The target is a pentapeptide repeat-containing protein from Staphylococcus simiae: MAQKDLSLSVFTNDSYKRLKHHATNFRNSMYDDLEVIKSSFKNCNFNEGVFKNIKQVTQNKFSSCDCDDTIFDNVTFDNNMFKHINFQNTTFDDCTMTDDTLTKVNFNGTVIRHLNITNVTFKNVLFNNVDITNTLFDNVTFKNCTFSNVTINQSILSDKLVKALTKQGVLITNTANQ

The starting design is a 71-residue minibinder: MDNYFYFNAEDSIHVLAIEGKKLKLVEKIPKKELSHEEKVAYIKQQFDQVIYGGLIEMYEDYAKKVKKEEQ

The site spans the target's strands and adjoining loops, where hydrophobic L8, M30, V50 and I71 lie among charged residues such as R27, D32, E48, K52, D69 and D73. The binder meets it with its first strand, loops and two helices. All structures and binding effects are computed rather than measured, and may be mistaken. Each variant is compared with the parent sequence, the best design so far, and its swaps are carried forward only if it ranks better.

## K39L and F47Y

Both swaps fall in the binder's first helix, where K39 forms a salt bridge with target D69 and F47 rests on target M30, Y31, D32, V50 and K52. The variant ranks worse. L39 finds no steady partner, Y47 gains a hydrogen bond to D32 but leaves Y31, and the binder shifts. The lost charge pair may matter, though neither swap is isolated.

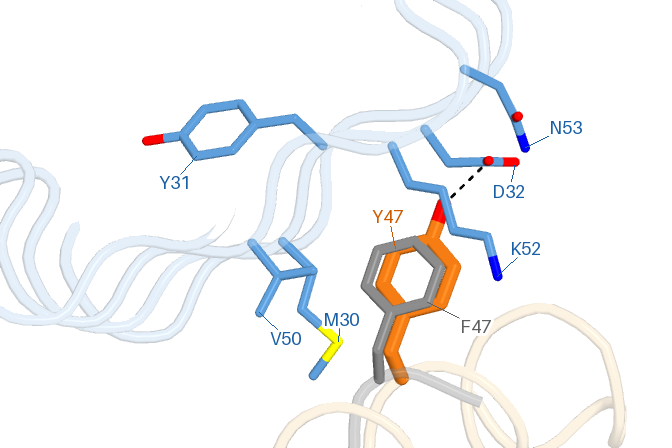
F47Y beside target M30, D32, V50 and K52, with the old side chain gray, the new one orange and target residues blue. Each close-up shows one of several predicted models, with close polar atoms joined by dashes; the text follows the consensus of the predictions, so the two can differ.

## F7Y

F7, in the binder's first strand, lies against target L8 and N28. With tyrosine here, the design is a poorer predicted binder. Y7 only grazes those residues, and salt bridges to target R27 and D69 disappear. The added hydroxyl probably fits badly beside the leucine.

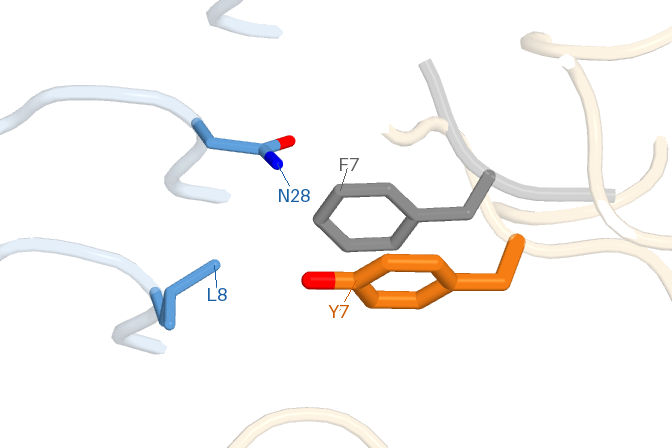
F7Y with target L8 and N28.

## H36K

In the first helix, H36 hydrogen-bonds to target T91 and contacts both T91 and V111. Lysine comes out behind in the prediction. It keeps V111 and bonds to the backbone of target G109, which apparently does not make up for leaving T91.

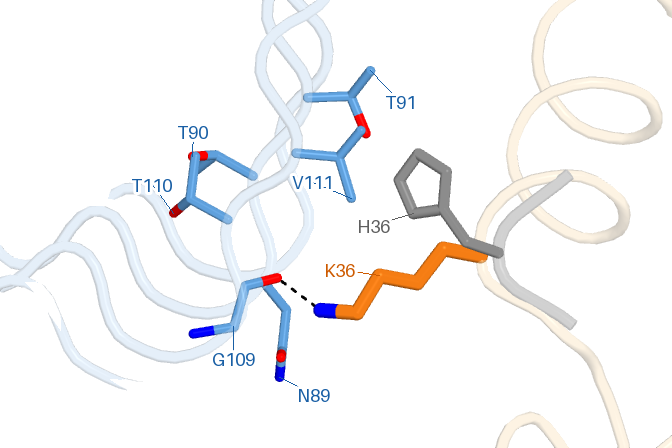
H36K near target T91, G109 and V111.

## V40Y and F47W

Binder V40 sits on target I71 and T91, while F47 covers the patch around target M30 and V50. Enlarging both gives a variant expected to be a weaker binder. Y40 adds a hydrogen bond to target D93, but W47 loses target Y31 and the binder moves. The extra bulk at either position may disturb the helix's fit.

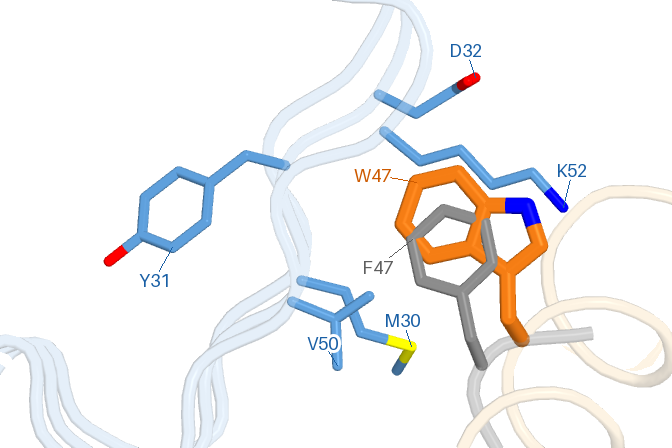
F47W against target M30, Y31, D32, V50 and K52.

## K31H

K31, in a binder loop, forms a salt bridge with target D69. The histidine variant ranks worse. H31 makes no lasting contact, probably because a shorter, mostly neutral side chain cannot pair as well with the acid.

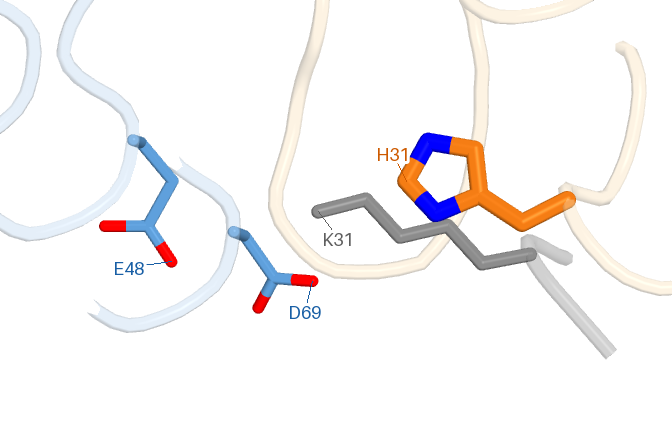
K31H with target E48 and D69.

## K44Y

K44, in the first helix, forms salt bridges with target D73 and D93 but also lies near the positive target R113. The variant comes out ahead in the prediction and becomes the parent sequence. Y44 lies against target I71 and D73 and hydrogen-bonds to D73. The binder shifts, and its K31 trades target D69 for E48. Relief of repulsion from R113, the new packing or the shift could explain the gain.

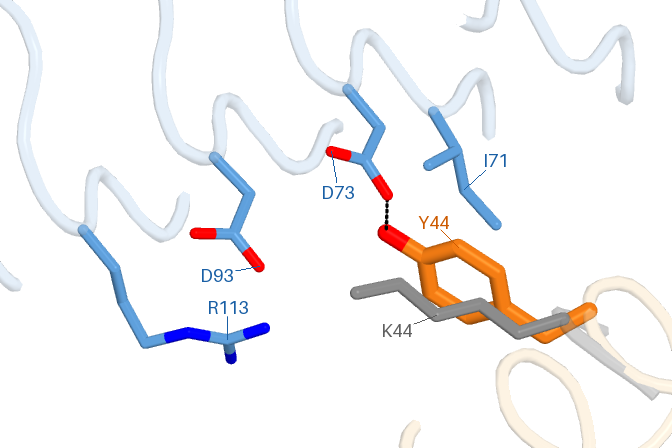
K44Y among target I71, D73, D93 and R113.

## E10Y

In the new parent sequence, binder loop residue E10 only brushes target R27 and E48. Tyrosine makes a poorer predicted binder. Y10 settles against R27, but the binder moves and its Y59 loses hold of target L8, which may cost more than the new contact provides.

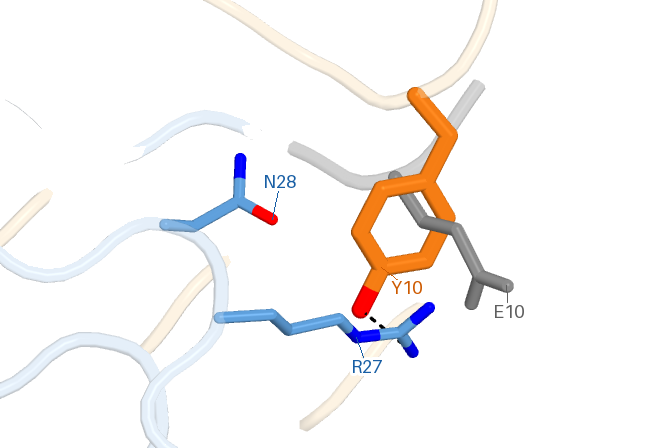
E10Y beside target R27 and N28.

## Y59L

Y59, in the second helix, covers target L8, V10 and M30 and hydrogen-bonds to the L8 backbone. This swap ranks worse. L59 hardly reaches V10 and M30 and has no hydroxyl to offer the backbone, suggesting that hydrophobic character alone is insufficient here.

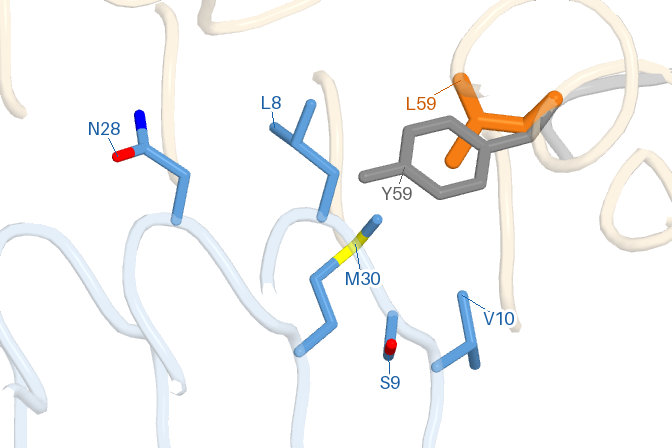
Y59L with target L8, V10 and M30.

## I51V and Y52F

In the first helix, I51 touches target D32 and Y52 hydrogen-bonds to target N53. The pair of swaps falls behind in the prediction. V51 still meets D32, whereas F52 loses the hydrogen bond, and binder K67 loses its salt bridge to target D5. The contacts do not establish which swap is responsible.

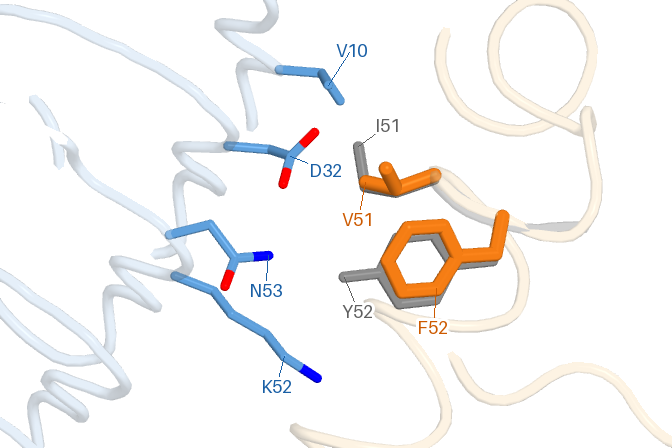
I51V and Y52F near target D32, K52 and N53.

## H36T and Y59E

Binder H36 now rests on target N89, and Y59 spans target L8, V10 and M30. A weaker binder is expected from this variant. T36 has no steady contact, and E59 retains only M30. A charge probably suits that hydrophobic patch poorly, although the shortened residue 36 may contribute.

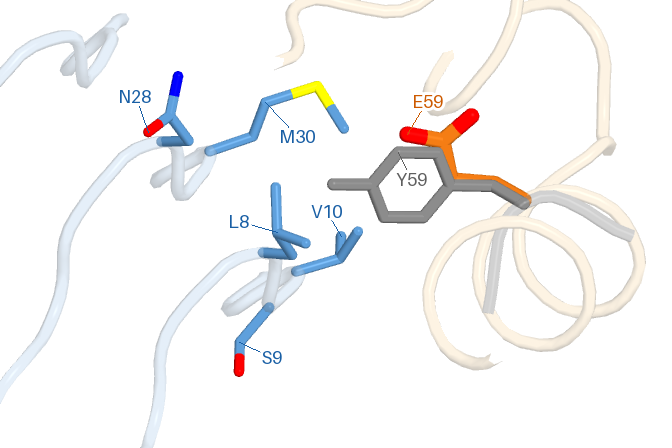
Y59E with target L8, V10 and M30.

## Y6F and H36R

Y6, in the binder's first strand, has no steady target contact, while H36 touches target N89. The variant ranks better, and both swaps enter the parent sequence. F6 stays off the interface. R36 hydrogen-bonds to target T91 and the backbones of T90 and G109, and leans on V111. Arginine's long, branched hydrogen-bond donor can engage T91 and the backbone together, as lysine did not. This is the likelier source of the gain, but an effect of F6 cannot be excluded.

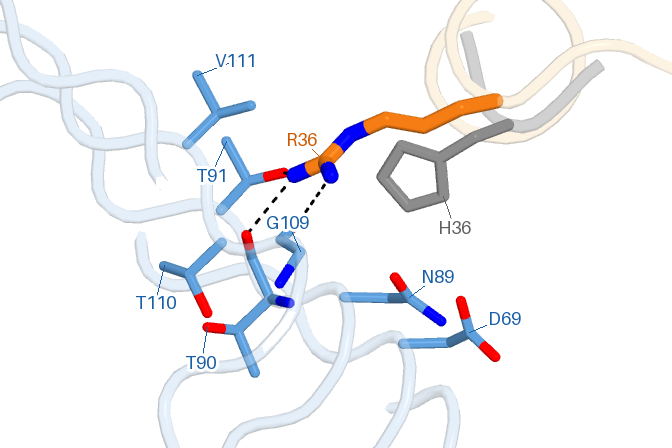
H36R among target T90, T91, G109 and V111.

## R36M and Y52T

Binder R36 holds the target around T90, T91 and G109, and binder Y52 bonds to target N53. Replacing both yields a poorer predicted binder. M36 merely rests on target N89, and T52 has no steady partner. Methionine cannot donate arginine's hydrogen bonds, a plausible cause that this double swap does not isolate.

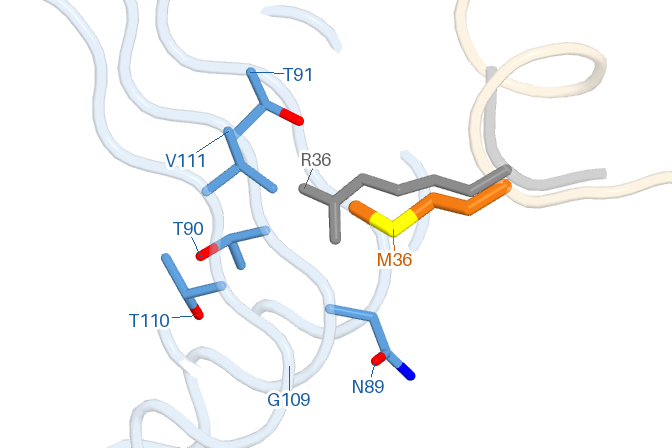
R36M near target N89, T90, T91 and G109.

## I43M

I43, in the first helix, contacts target V50 and I71. The methionine variant is expected to be a stronger binder and becomes the parent sequence. M43 keeps both contacts and extends to target E48, which also gains a salt bridge from binder K39 and a side-chain hydrogen bond from binder N8. The longer, flexible side chain probably fills this space better.

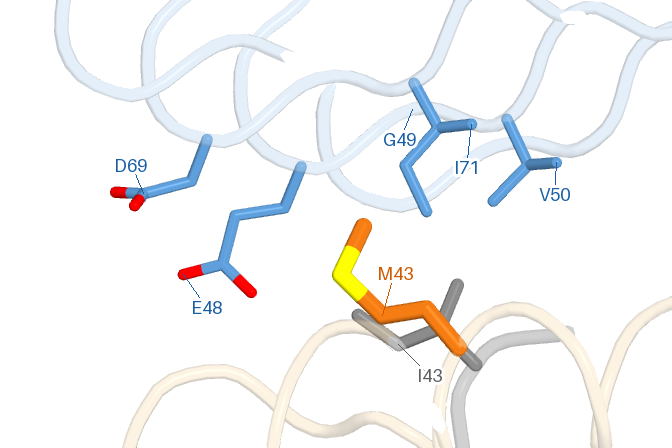
I43M against target E48, V50 and I71.

## K64E

K64, in the second helix, has no steady target contact. Reversing its charge leaves the ranking about the same, so the parent sequence stands. E64 is also away from the target, and the loss of binder K67's salt bridge to target D5 has no evident cost.

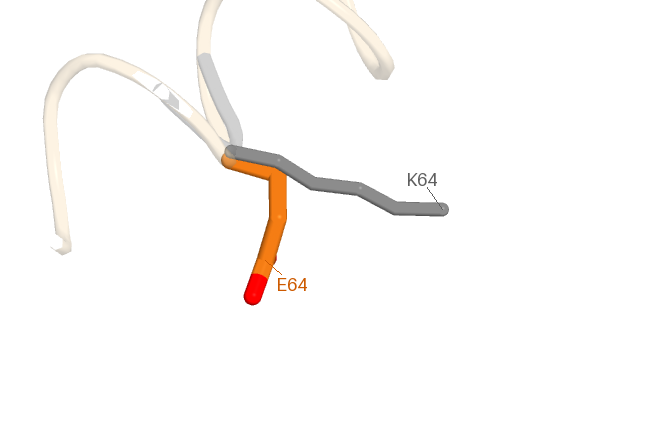
K64E, with no target residue close enough to be drawn.

## Y52E

This swap replaces binder Y52, the hydrogen-bond partner of target N53. The variant comes out roughly level in the prediction and is not kept. E52 makes no steady contact, so the N53 bond seems dispensable and is a doubtful explanation for the earlier losses involving Y52F and Y52T.

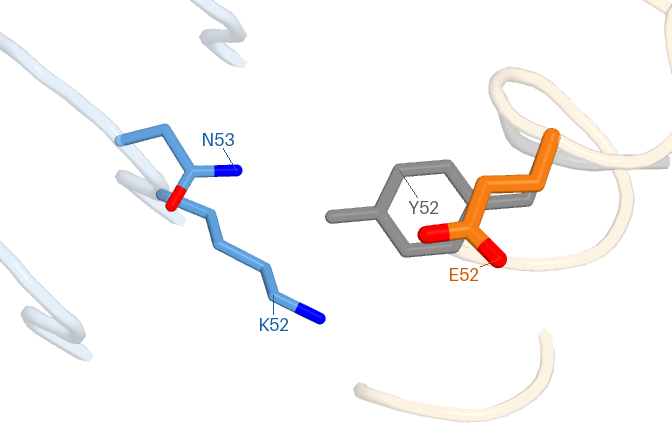
Y52E near target K52 and N53.

## Y44A

Binder Y44 lies on target I71 and D73 and hydrogen-bonds to D73. With alanine, predicted binding is essentially unchanged, and the parent sequence stays. A44 scarcely touches I71, suggesting that K44Y helped more by removing lysine than by adding a ring.

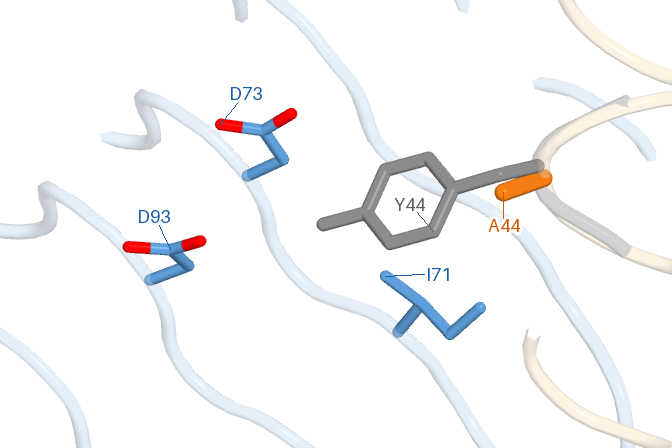
Y44A with target I71, D73 and D93.

## Y44N

The same tyrosine, with its contacts to target I71 and D73, now becomes asparagine. This variant also ranks about the same and is set aside. N44 hydrogen-bonds to target K52 instead. Quite different neutral side chains thus serve similarly, consistent with lysine's charge having been unfavorable near target R113.

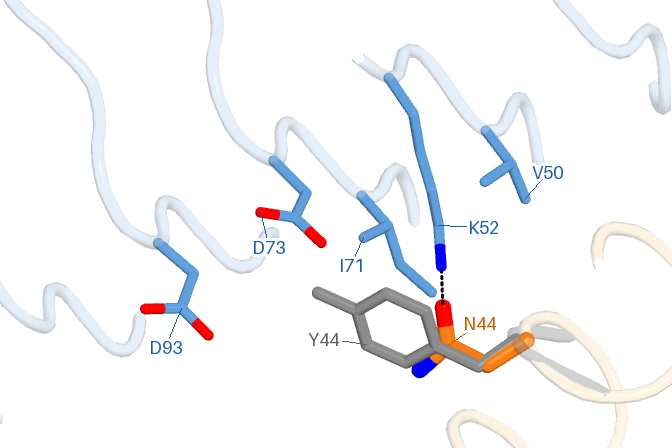
Y44N near target K52, I71 and D73.

## E10K and V66S

Binder E10 now forms a salt bridge with target R27, and V66, in the second helix, rests on target L8. The variant comes out far behind in the prediction. K10 barely reaches R27 or target E48, and S66 loses L8. Binder A9's backbone bond to target N28 also goes, as do the bonds from binder N8 and K39 to E48. Like-charge repulsion at R27 and lost hydrophobic cover are both plausible causes, and their shares are unknown.

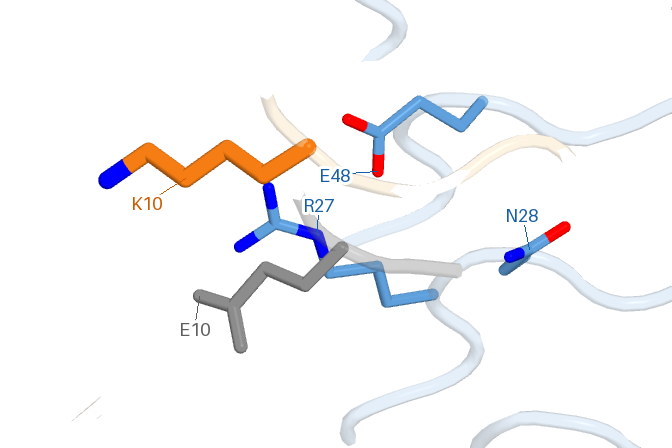
E10K beside target R27, N28 and E48.

## The resulting design and the target's preferences

The best design carries Y6F, H36R, I43M and K44Y, ranks far better than the start and has a confidently predicted interface: MDNYFFFNAEDSIHVLAIEGKKLKLVEKIPKKELSREEKVAYMYQQFDQVIYGGLIEMYEDYAKKVKKEEQ

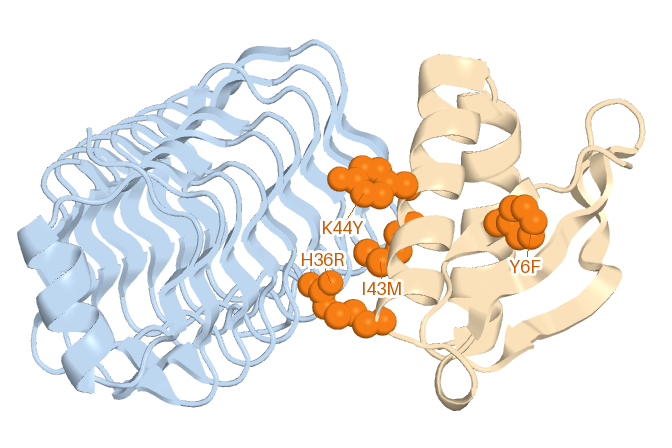
The final complex, with the target pale blue, the binder pale orange and the side chains that differ from the start as orange spheres.

The predictions favor a nonpolar center, with binder M43 on target E48, V50 and I71 and binder F47 across target M30, V50 and K52. Around target L8, they favor phenylalanine at binder position 7 and tyrosine at 59, whose ring covers the patch while its hydroxyl bonds to the backbone. Binder V66 adds hydrophobic cover there.

Around that center, the preferred binder has arginine at 36 for target T90 and T91, lysines at 31 and 39 for target E48 and D69, and glutamate at 10 for target R27. Binder N8 and A9 add backbone hydrogen bonds to target N28. Position 44 accepts small or large neutral residues, and 52 and 64 tolerate glutamate.

The predictions argue against lysine at binder position 36 or 44, histidine at 31, tyrosine at 7 or 10, and leucine at 59. On the less certain evidence of paired swaps, they also discourage enlarging binder residue 40 or 47, removing the charge at 39, placing a positive charge opposite target R27, and putting acidic or small polar side chains against target L8.